# Mutating a nanobody against a BLUF domain-containing protein

The target is a bacterial BLUF domain-containing protein.

Target sequence: MNPVTIIYASSAVTRMTDHQLADILRVSVKNNQRDNITGILVYKEGNFMQVLEGDEDMVGKTHAKILADPRHKGVITLIRKPIKNRVFNTWAMGFKNADKLSIDEKKHCSDFLDRPLTDDKYVKDPSIAIRLLLTFNNSIR

Starting nanobody binder, numbered sequentially: QVQLVESGGGLVQAGGSLRLSCAASGSIEGAEGVGWYRQAPGKQRELVAAINSYGYIVYADSVKGRFTLSRDNAKNTVYLQMNSLKPEDTAVYYCNVKSSRDYWGQGTQVTVSS

Structure prediction before any mutation:
């Protein structure tokens, strides 16, 4: 087993309804449980950011399927690196809709609310994406 | 900026083979993935096969074991070897390159007669 983490950002082809997001999450949870993949998915104003962790071959194959998914476009990998231990290991696929944060959640996530998930800052400094995902991961609890 | 030219389509009898090629006119360095989609009359465009920048390939269930995706990075070319063709494989086949933008070819017709 060669554990890896992958973080990417993308844009939905059309704005997503709650029902469409729930369908994506349901399928992702089922597939990730089967493949021993964990991570979280964040949605904000038509854009996605996602982290996946697991065995290199399984994550690589899952990324190929995600890349081919017609519901989004403009996929850009921000991070892909080997890891010793998973960081995002609570869920097969945790989910946060950043358009629908509670008042308490907004206090903890405020640094990330004013820019799109596809902002160039994440390409220029991918560590910012790690911080975003950690902040949302902790807020899901 | 990136032009994609498909070739290798045509008419073939069921059970036959075709090899599709997709040549990219410009650099696809940094592309997240490349692959093939198809669209039959009256149907939505569907994935056939794609390879990501890490070398992992996904195939549609309907083509697994019959089609093989490969690429030649030195030539910026992607190939689809299609064996054991069925009438259900009849479609226009499109090359696709995924990066910060998605690029599509104009398509090549594949017709499989019974």
């Amino acid at each position: 087993m060669n554990p890896v983490t992958i973080i990417y950002a993308s844009s939905a082809v059309t704005r997503m309804t709650d029902h469409q997001l729930a369908d994506i999450l349901r399928v992702s949870v089922k597939n990730n449980q089967r493949d021993n993949i964990t991570g979280i998915l964040v949605y904000k104003e038509g854009n996605f950011m996602q982290v996946l962790e697991g065995d290199e071959d399984m994550v690589g194959k899952t990324h190929a399927k995600i890349l081919a998914d017609p519901r989004h476009k403009g996929v850009i990998t921000l991070i892909r690196k080997p890891i010793k231990n998973r960081v995002f290991n609570t869920w097969a696929m945790g989910f946060k809709n950043a358009d629908k944060l509670s008042i308490d959640e907004k206090k903890h996530c405020s640094d990330f609310l004013d820019r799109p998930l596809t902002d160039d800052k994440y390409v220029k400094d991918p560590s910012i994406a790690i911080r975003l995902l950690l902040t949302f991961n902790n807020s899901i609890r | 900026q990136v032009q994609l030219v498909e070739s290798g389509g045509g008419l073939v009898q069921a059970g036959g083979s075709l090899r599709l090629s997709c040549a990219a006119s410009g650099s696809i360095e940094g592309a997240e993935g490349v692959g093939w989609y198809r669209q039959a009359p009256g149907k939505q465009r569907e994935l056939v096969a794609a390879i990501n920048s890490y070398g992992y390939i996904v195939y549609a269930d309907s083509v697994k074991g019959r089609f093989t995706l490969s690429r030649d990075n030195a030539k910026n070319t992607v190939y689809l070897q299609m064996n054991s063709l069925k009438p259900e494989d009849t479609a226009v086949y499109y090359c696709n390159v995924k990066s910060s933008r998605d690029y599509w070819g104009q398509g090549t017709q594949v017709t499989v007669s019974s």

Every structure and binding outcome here is a computed prediction, and none is measured.

## CDR3 and CDR2 side chains

Is the binder mutation p.Ser100Thr predicted to enhance affinity, reduce it, or be neutral? Neutral. In CDR3, serine and threonine both merely graze target Gly74 and Ile76, so the added methyl appears to find little to do. The starting design remains the running best.

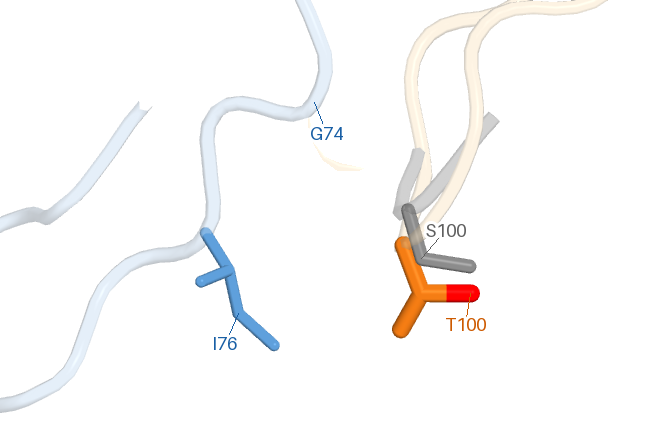
Binder p.Ser100Thr beside target Gly74 and Ile76, with the old side chain gray, the new one orange and target residues blue. Here and below, any dashes link polar atoms that lie close in one sampled model; a bond that most other predictions lack is treated as absent in the text.

In the model, does p.Tyr54Arg tighten or loosen the complex? Neither, so it is dropped. This CDR2 tyrosine lies against target His63 and Arg80 and hydrogen-bonds to Thr77. Arginine keeps only Arg80, a like charge, but adds a salt bridge to target Glu56 that may offset the losses.

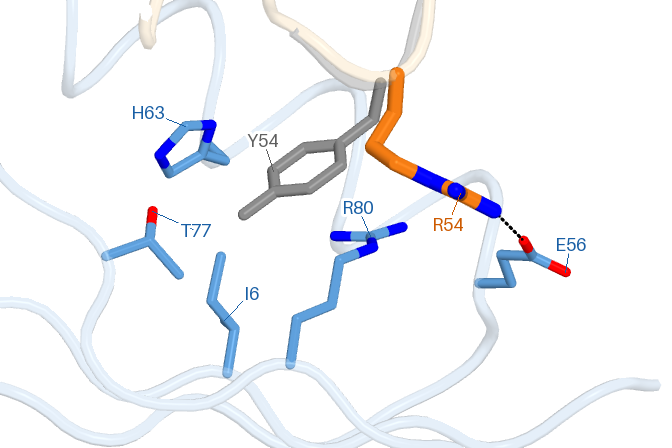
p.Tyr54Arg with target Glu56, His63, Thr77 and Arg80.

Is a colleague right to expect weaker binding from p.Tyr56Thr/p.Val58Leu? No, predicted binding is comparable, and the running best stands. In CDR2, threonine keeps target Gly60 and Lys61 but loses Asp57, while leucine reaches target Lys65 as well as Ala64. Framework Tyr37 loses its hydrogen bond to target Ala68. Gains and losses may cancel.

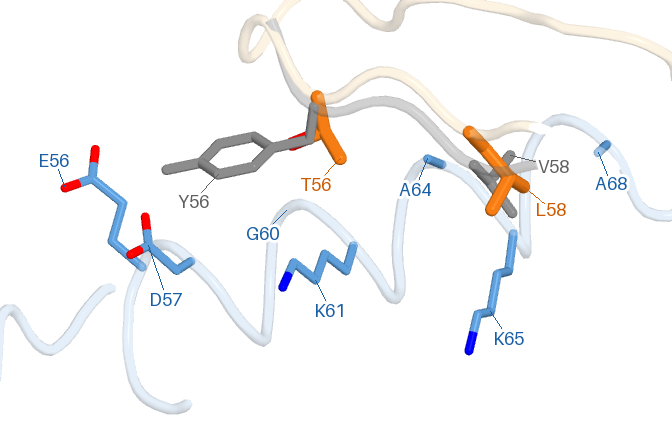
p.Tyr56Thr/p.Val58Leu with target Asp57, Gly60, Lys61, Ala64 and Lys65.

## CDR1 at the target helix

In which direction does p.Gly33Leu push predicted binding? Upward, making it the running best. Glycine hardly reaches target Leu67, whereas leucine covers Ala64, Leu67 and Ala68, probably filling a gap over this nonpolar patch. Binder Ser99 also gains a backbone hydrogen bond with target Val75, although binder Glu32 loses target Leu67 and Tyr54 loses its bond to target Thr77.

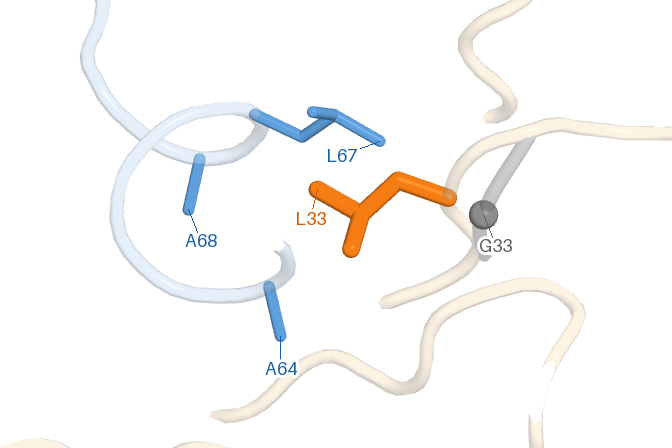
p.Gly33Leu with target Ala64, Leu67 and Ala68.

Were the binder to carry p.Leu33Val, how would it fare? Likely on par with the running best, so leucine stays. Valine gives up target Ala64 but holds Leu67 and Ala68, which binder Lys98 now touches too. A smaller aliphatic group seems sufficient.

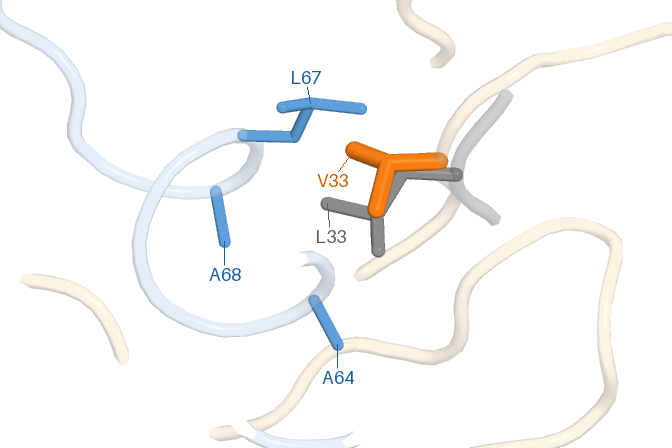
p.Leu33Val with target Ala64, Leu67 and Ala68.

## CDR3 and CDR2 along the strands and helix

Would p.Ser99Val make the binder better? Probably not; it looks far worse in the model and is discarded. The backbone hydrogen bond to target Val75 disappears, and binder Glu32 stops nestling against target Val75, Ile76 and Thr77. Valine can form the same backbone bonds as serine, so a shift in the loops is a plausible cause.

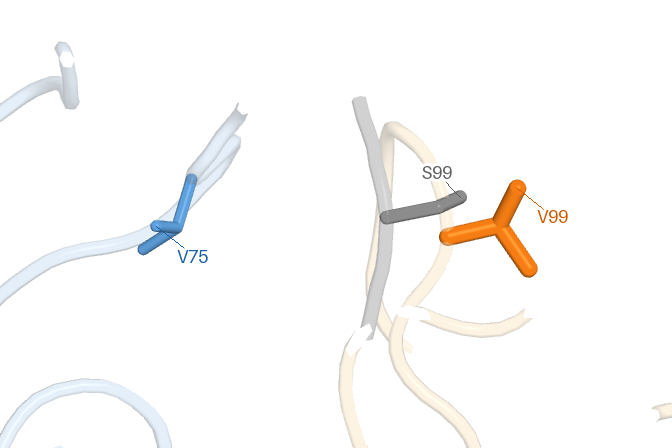
p.Ser99Val beside target Val75.

How would you classify the predicted effect of p.Tyr54Glu? Affinity-reducing, so tyrosine stays. Glutamate forms a salt bridge with target Arg80 but leaves His63, and binder Asn52 loses its hydrogen bond to that histidine. Binder Lys98 also leaves target Leu67. The charge pair apparently cannot repay these losses.

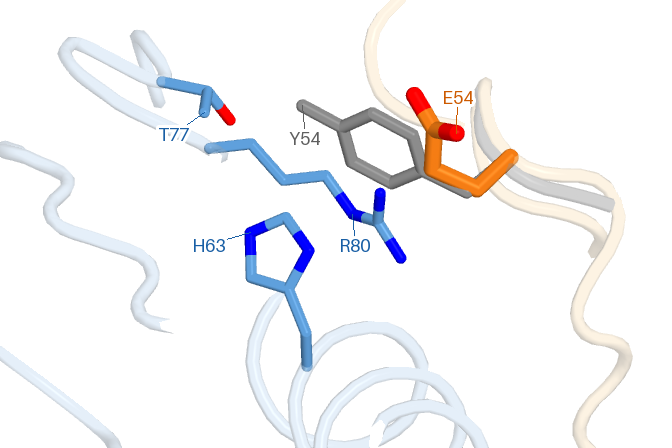
p.Tyr54Glu with target His63, Thr77 and Arg80.

Does p.Asp102Ser tighten or loosen the modelled complex? It tightens it and becomes the running best. Aspartate only rests against target Lys73, without a salt bridge, while serine adds a backbone-to-backbone hydrogen bond there. Binder Lys98 trades packing on target Leu67 for hydrogen bonds to the backbone of Leu67 and Asp69. The small, neutral residue may let CDR3 settle.

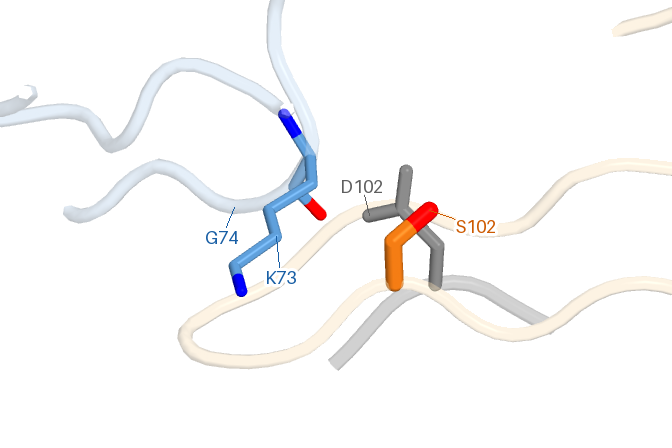
p.Asp102Ser with target Lys73 and Gly74.

Is it true, as a colleague suspects, that p.Tyr56Lys binds more poorly than the running best? The prediction agrees, and it is dropped. Lysine still lies along target Asp57, Gly60 and Lys61, replacing the hydrogen bond to Asp57 with a salt bridge. These contacts do not explain the decline.

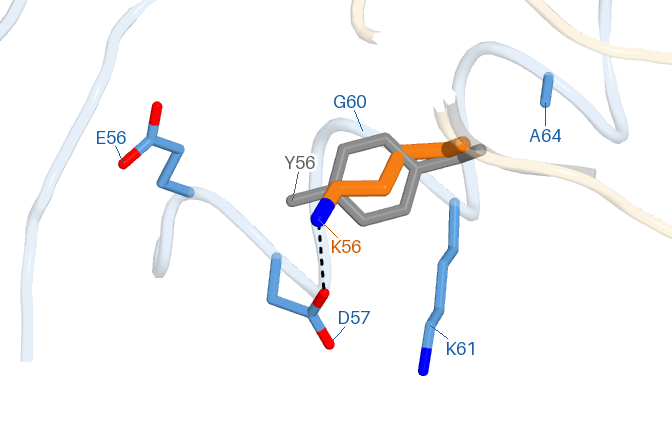
p.Tyr56Lys with target Asp57, Gly60 and Lys61.

## Contacts across the three loops

Which way does p.Glu32Tyr/p.Ser102Asp move predicted binding? Sharply downward, so neither is kept. In CDR1, glutamate hydrogen-bonds to the side chain and backbone of target Thr77; tyrosine instead touches Leu67 and bonds to the Val75 backbone. Asp102 loses target Lys73, and binder Asn52 loses its bonds to target Gly60 and His63. Aspartate is already the poorer choice at 102, leaving tyrosine's share uncertain.

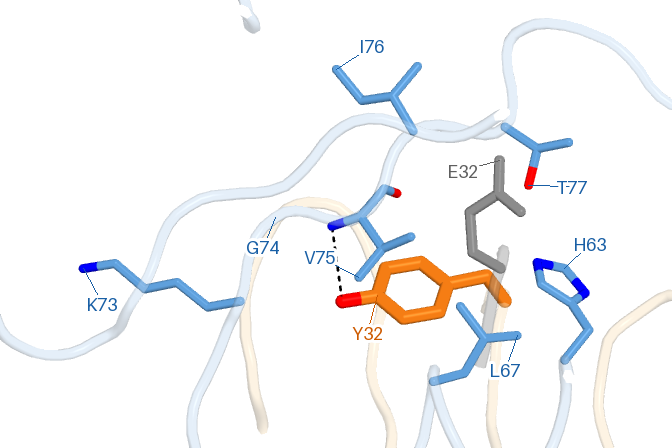
p.Glu32Tyr with target Leu67, Val75, Ile76 and Thr77.

How would a binder carrying p.Val58Asp/p.Ser102Thr fare? Likely worse than the running best, which stands. Aspartate keeps valine's contacts with target Ala64 and Lys65 and adds a salt bridge to the lysine. Threonine keeps serine's hold on target Lys73 and bonds further to its backbone. Stripping water from the carboxylate may be costly, but the two effects cannot be separated.

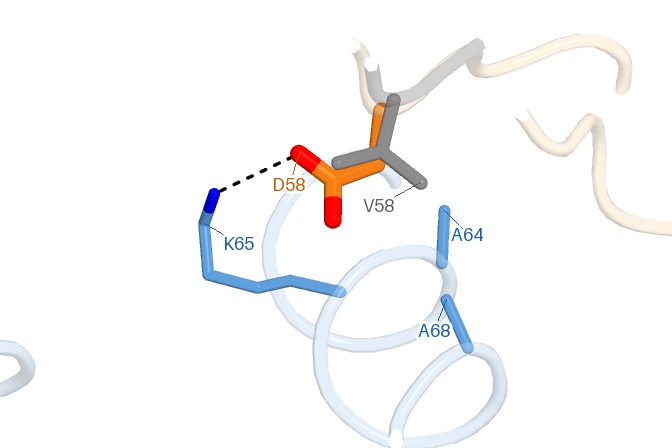
p.Val58Asp with target Ala64, Lys65 and Ala68.

Would p.Leu33Phe improve the binder? Probably not; predicted binding is far worse, and leucine remains. Both residues touch target Leu67 and Ala68, but binder Lys98 loses its bond to the target Asp69 backbone. Since valine also serves here, the rigid ring may be too bulky.

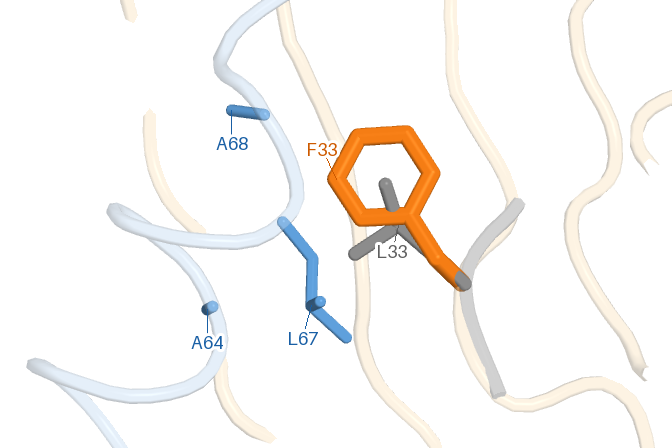
p.Leu33Phe with target Ala64, Leu67 and Ala68.

Is p.Ser99Thr/p.Ser100Ile predicted to be affinity-enhancing, affinity-reducing or neutral? Neutral, and it is not adopted. Thr99 preserves the backbone bond to target Val75, so a branched side chain can fit here. Unlike the grazing serine, Ile100 bonds to Val75 too and leans on Ile76. Perhaps offsetting this, binder Lys98 and Ser102 lose bonds to target Asp69 and Lys73, respectively.

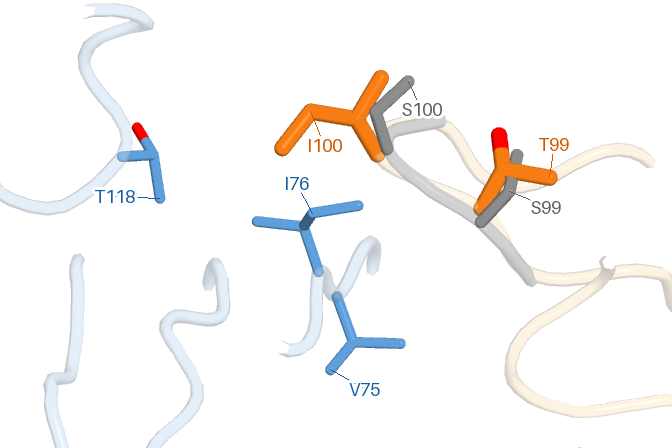
p.Ser99Thr/p.Ser100Ile with target Val75 and Ile76.

## CDR2 and the CDR3 backbone

In the model, does p.Ser53Lys/p.Tyr54Phe tighten or loosen the complex? It tightens it, and both mutations enter the running best. Lys53 just brushes target Thr77, where serine has no stable contact. Phe54 keeps tyrosine's contacts with target Ile6, His63 and Arg80 and adds Thr77, while binder Asn52 closes against target His63. Removing the hydroxyl may help seat the ring, but neither mutation is tested alone.

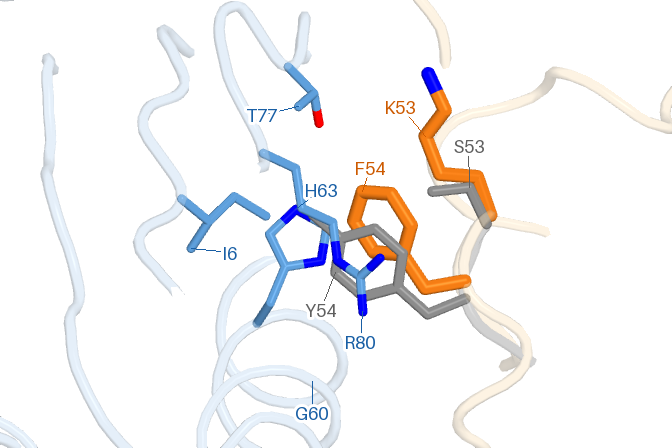
p.Ser53Lys/p.Tyr54Phe with target Ile6, His63, Thr77 and Arg80.

A colleague expects p.Tyr56Leu to bind more poorly; does the model agree? Yes, by a large margin, so tyrosine stays. Leucine keeps target Gly60 and Lys61 but loses Asp57, and binder Asn52 no longer presses on target His63. The earlier Thr56/Leu58 design also loses Asp57 yet holds level, so that loss is an incomplete explanation.

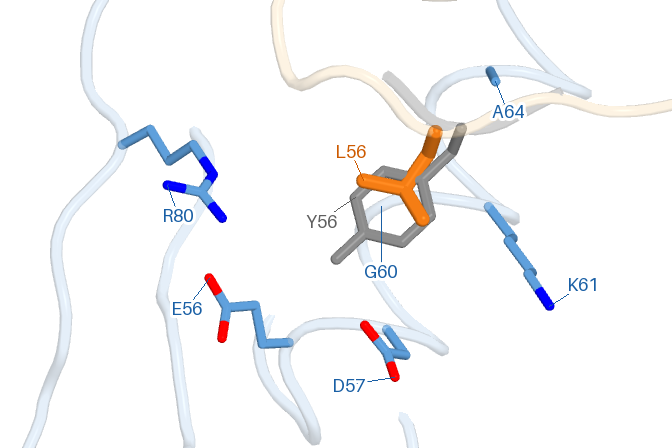
p.Tyr56Leu with target Asp57, Gly60 and Lys61.

In which direction does p.Lys53Ser/p.Ser102Asn push computed binding? Downward, and the pair is discarded. Ser53 gives up the faint contact with target Thr77. Asn102 still touches target Lys73 but lacks the backbone bond, although binder Ser100 gains one to target Val75. Asparagine may share aspartate's drawback, but either mutation could be responsible.

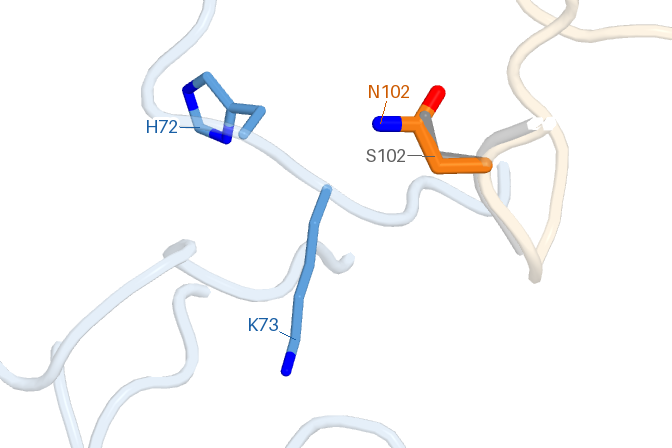
p.Ser102Asn with target His72 and Lys73.

Were the binder to carry p.Ser99Pro/p.Ser100Glu, how would it compare? Likely worse, leaving the running best unchanged. Proline, which has no backbone NH, loses the hydrogen bond to target Val75. Glutamate gives up target Ile76 and sits near the like-charged Asp120. Both changes could contribute.

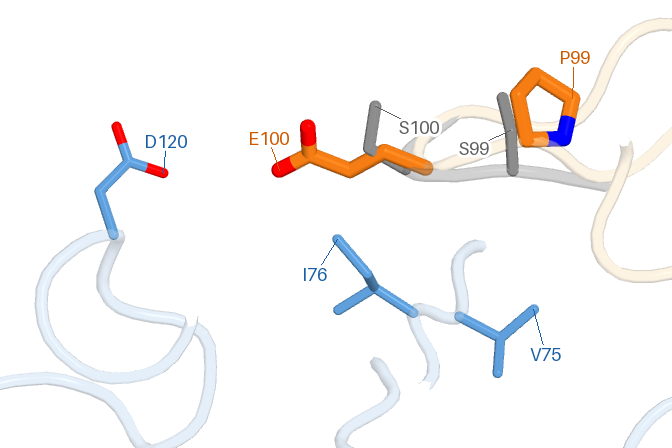
p.Ser99Pro/p.Ser100Glu with target Val75, Ile76 and Asp120.

Would p.Asn52His make the binder better? Probably not; predicted binding falls, and asparagine stays. Histidine retains target His63 and Ala64 but loses the hydrogen bond to the Gly60 backbone. Neighboring binder Phe54 loses target Ile6 and His63, suggesting that the larger side chain displaces it.

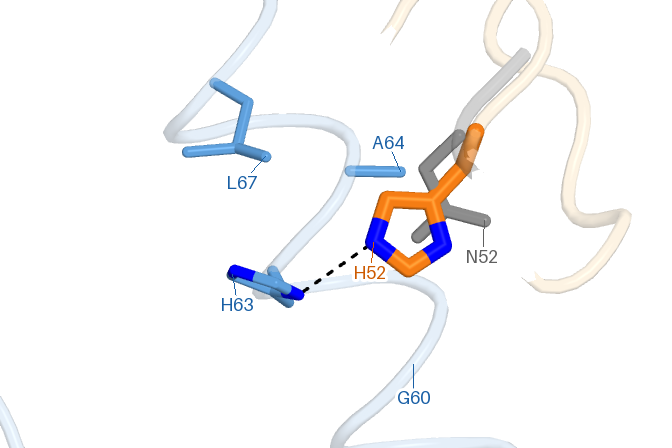
p.Asn52His with target Gly60, His63 and Ala64.

## The whole interface

The best design carries p.Gly33Leu/p.Ser53Lys/p.Tyr54Phe/p.Asp102Ser. It is predicted to bind far better than the starting nanobody, with a confidently modelled interface.

Final sequence: QVQLVESGGGLVQAGGSLRLSCAASGSIEGAELVGWYRQAPGKQRELVAAINKFGYIVYADSVKGRFTLSRDNAKNTVYLQMNSLKPEDTAVYYCNVKSSRSYWGQGTQVTVSS

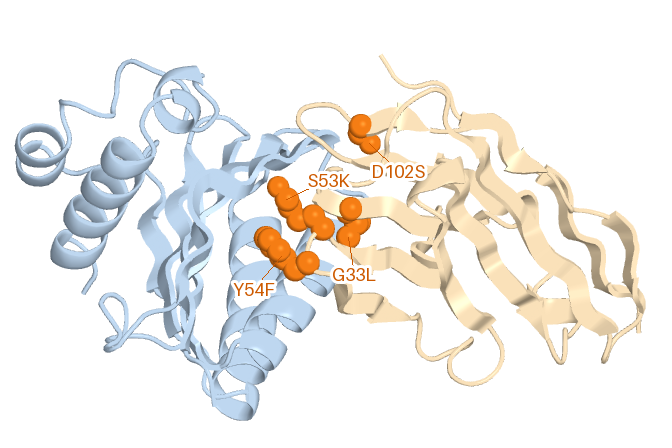
The final complex, with the target pale blue, the binder pale orange and side chains that differ from the start as orange spheres.

Against the target helix, the predictions favor leucine or valine at binder position 33, covering target Leu67 and Ala68, with framework Tyr37 and Leu47 also meeting Ala68. In CDR2 they favor a compact, hydrogen-bonding Asn52 at target Gly60 and His63, Tyr56 at target Asp57, and an aliphatic residue at 58. Phe54, together with Lys53, suits the surface formed by target Ile6, His63, Thr77 and Arg80.

Along the target strand, they favor keeping binder Glu32 bonded to target Thr77 and small polar residues at binder 99 and 102, whose backbones pair with target Val75 and Lys73. Binder Lys98 bonds to the backbone of target Leu67 and Asp69, while position 100 tolerates some variation.

The predictions argue against glycine or phenylalanine at binder 33, histidine at 52, glutamate at 54, lysine or leucine alone at 56, valine at 99 and aspartate at 102. No design that adds a salt bridge improves predicted binding, so this target appears to reward close fit and backbone hydrogen bonds more than matched charges.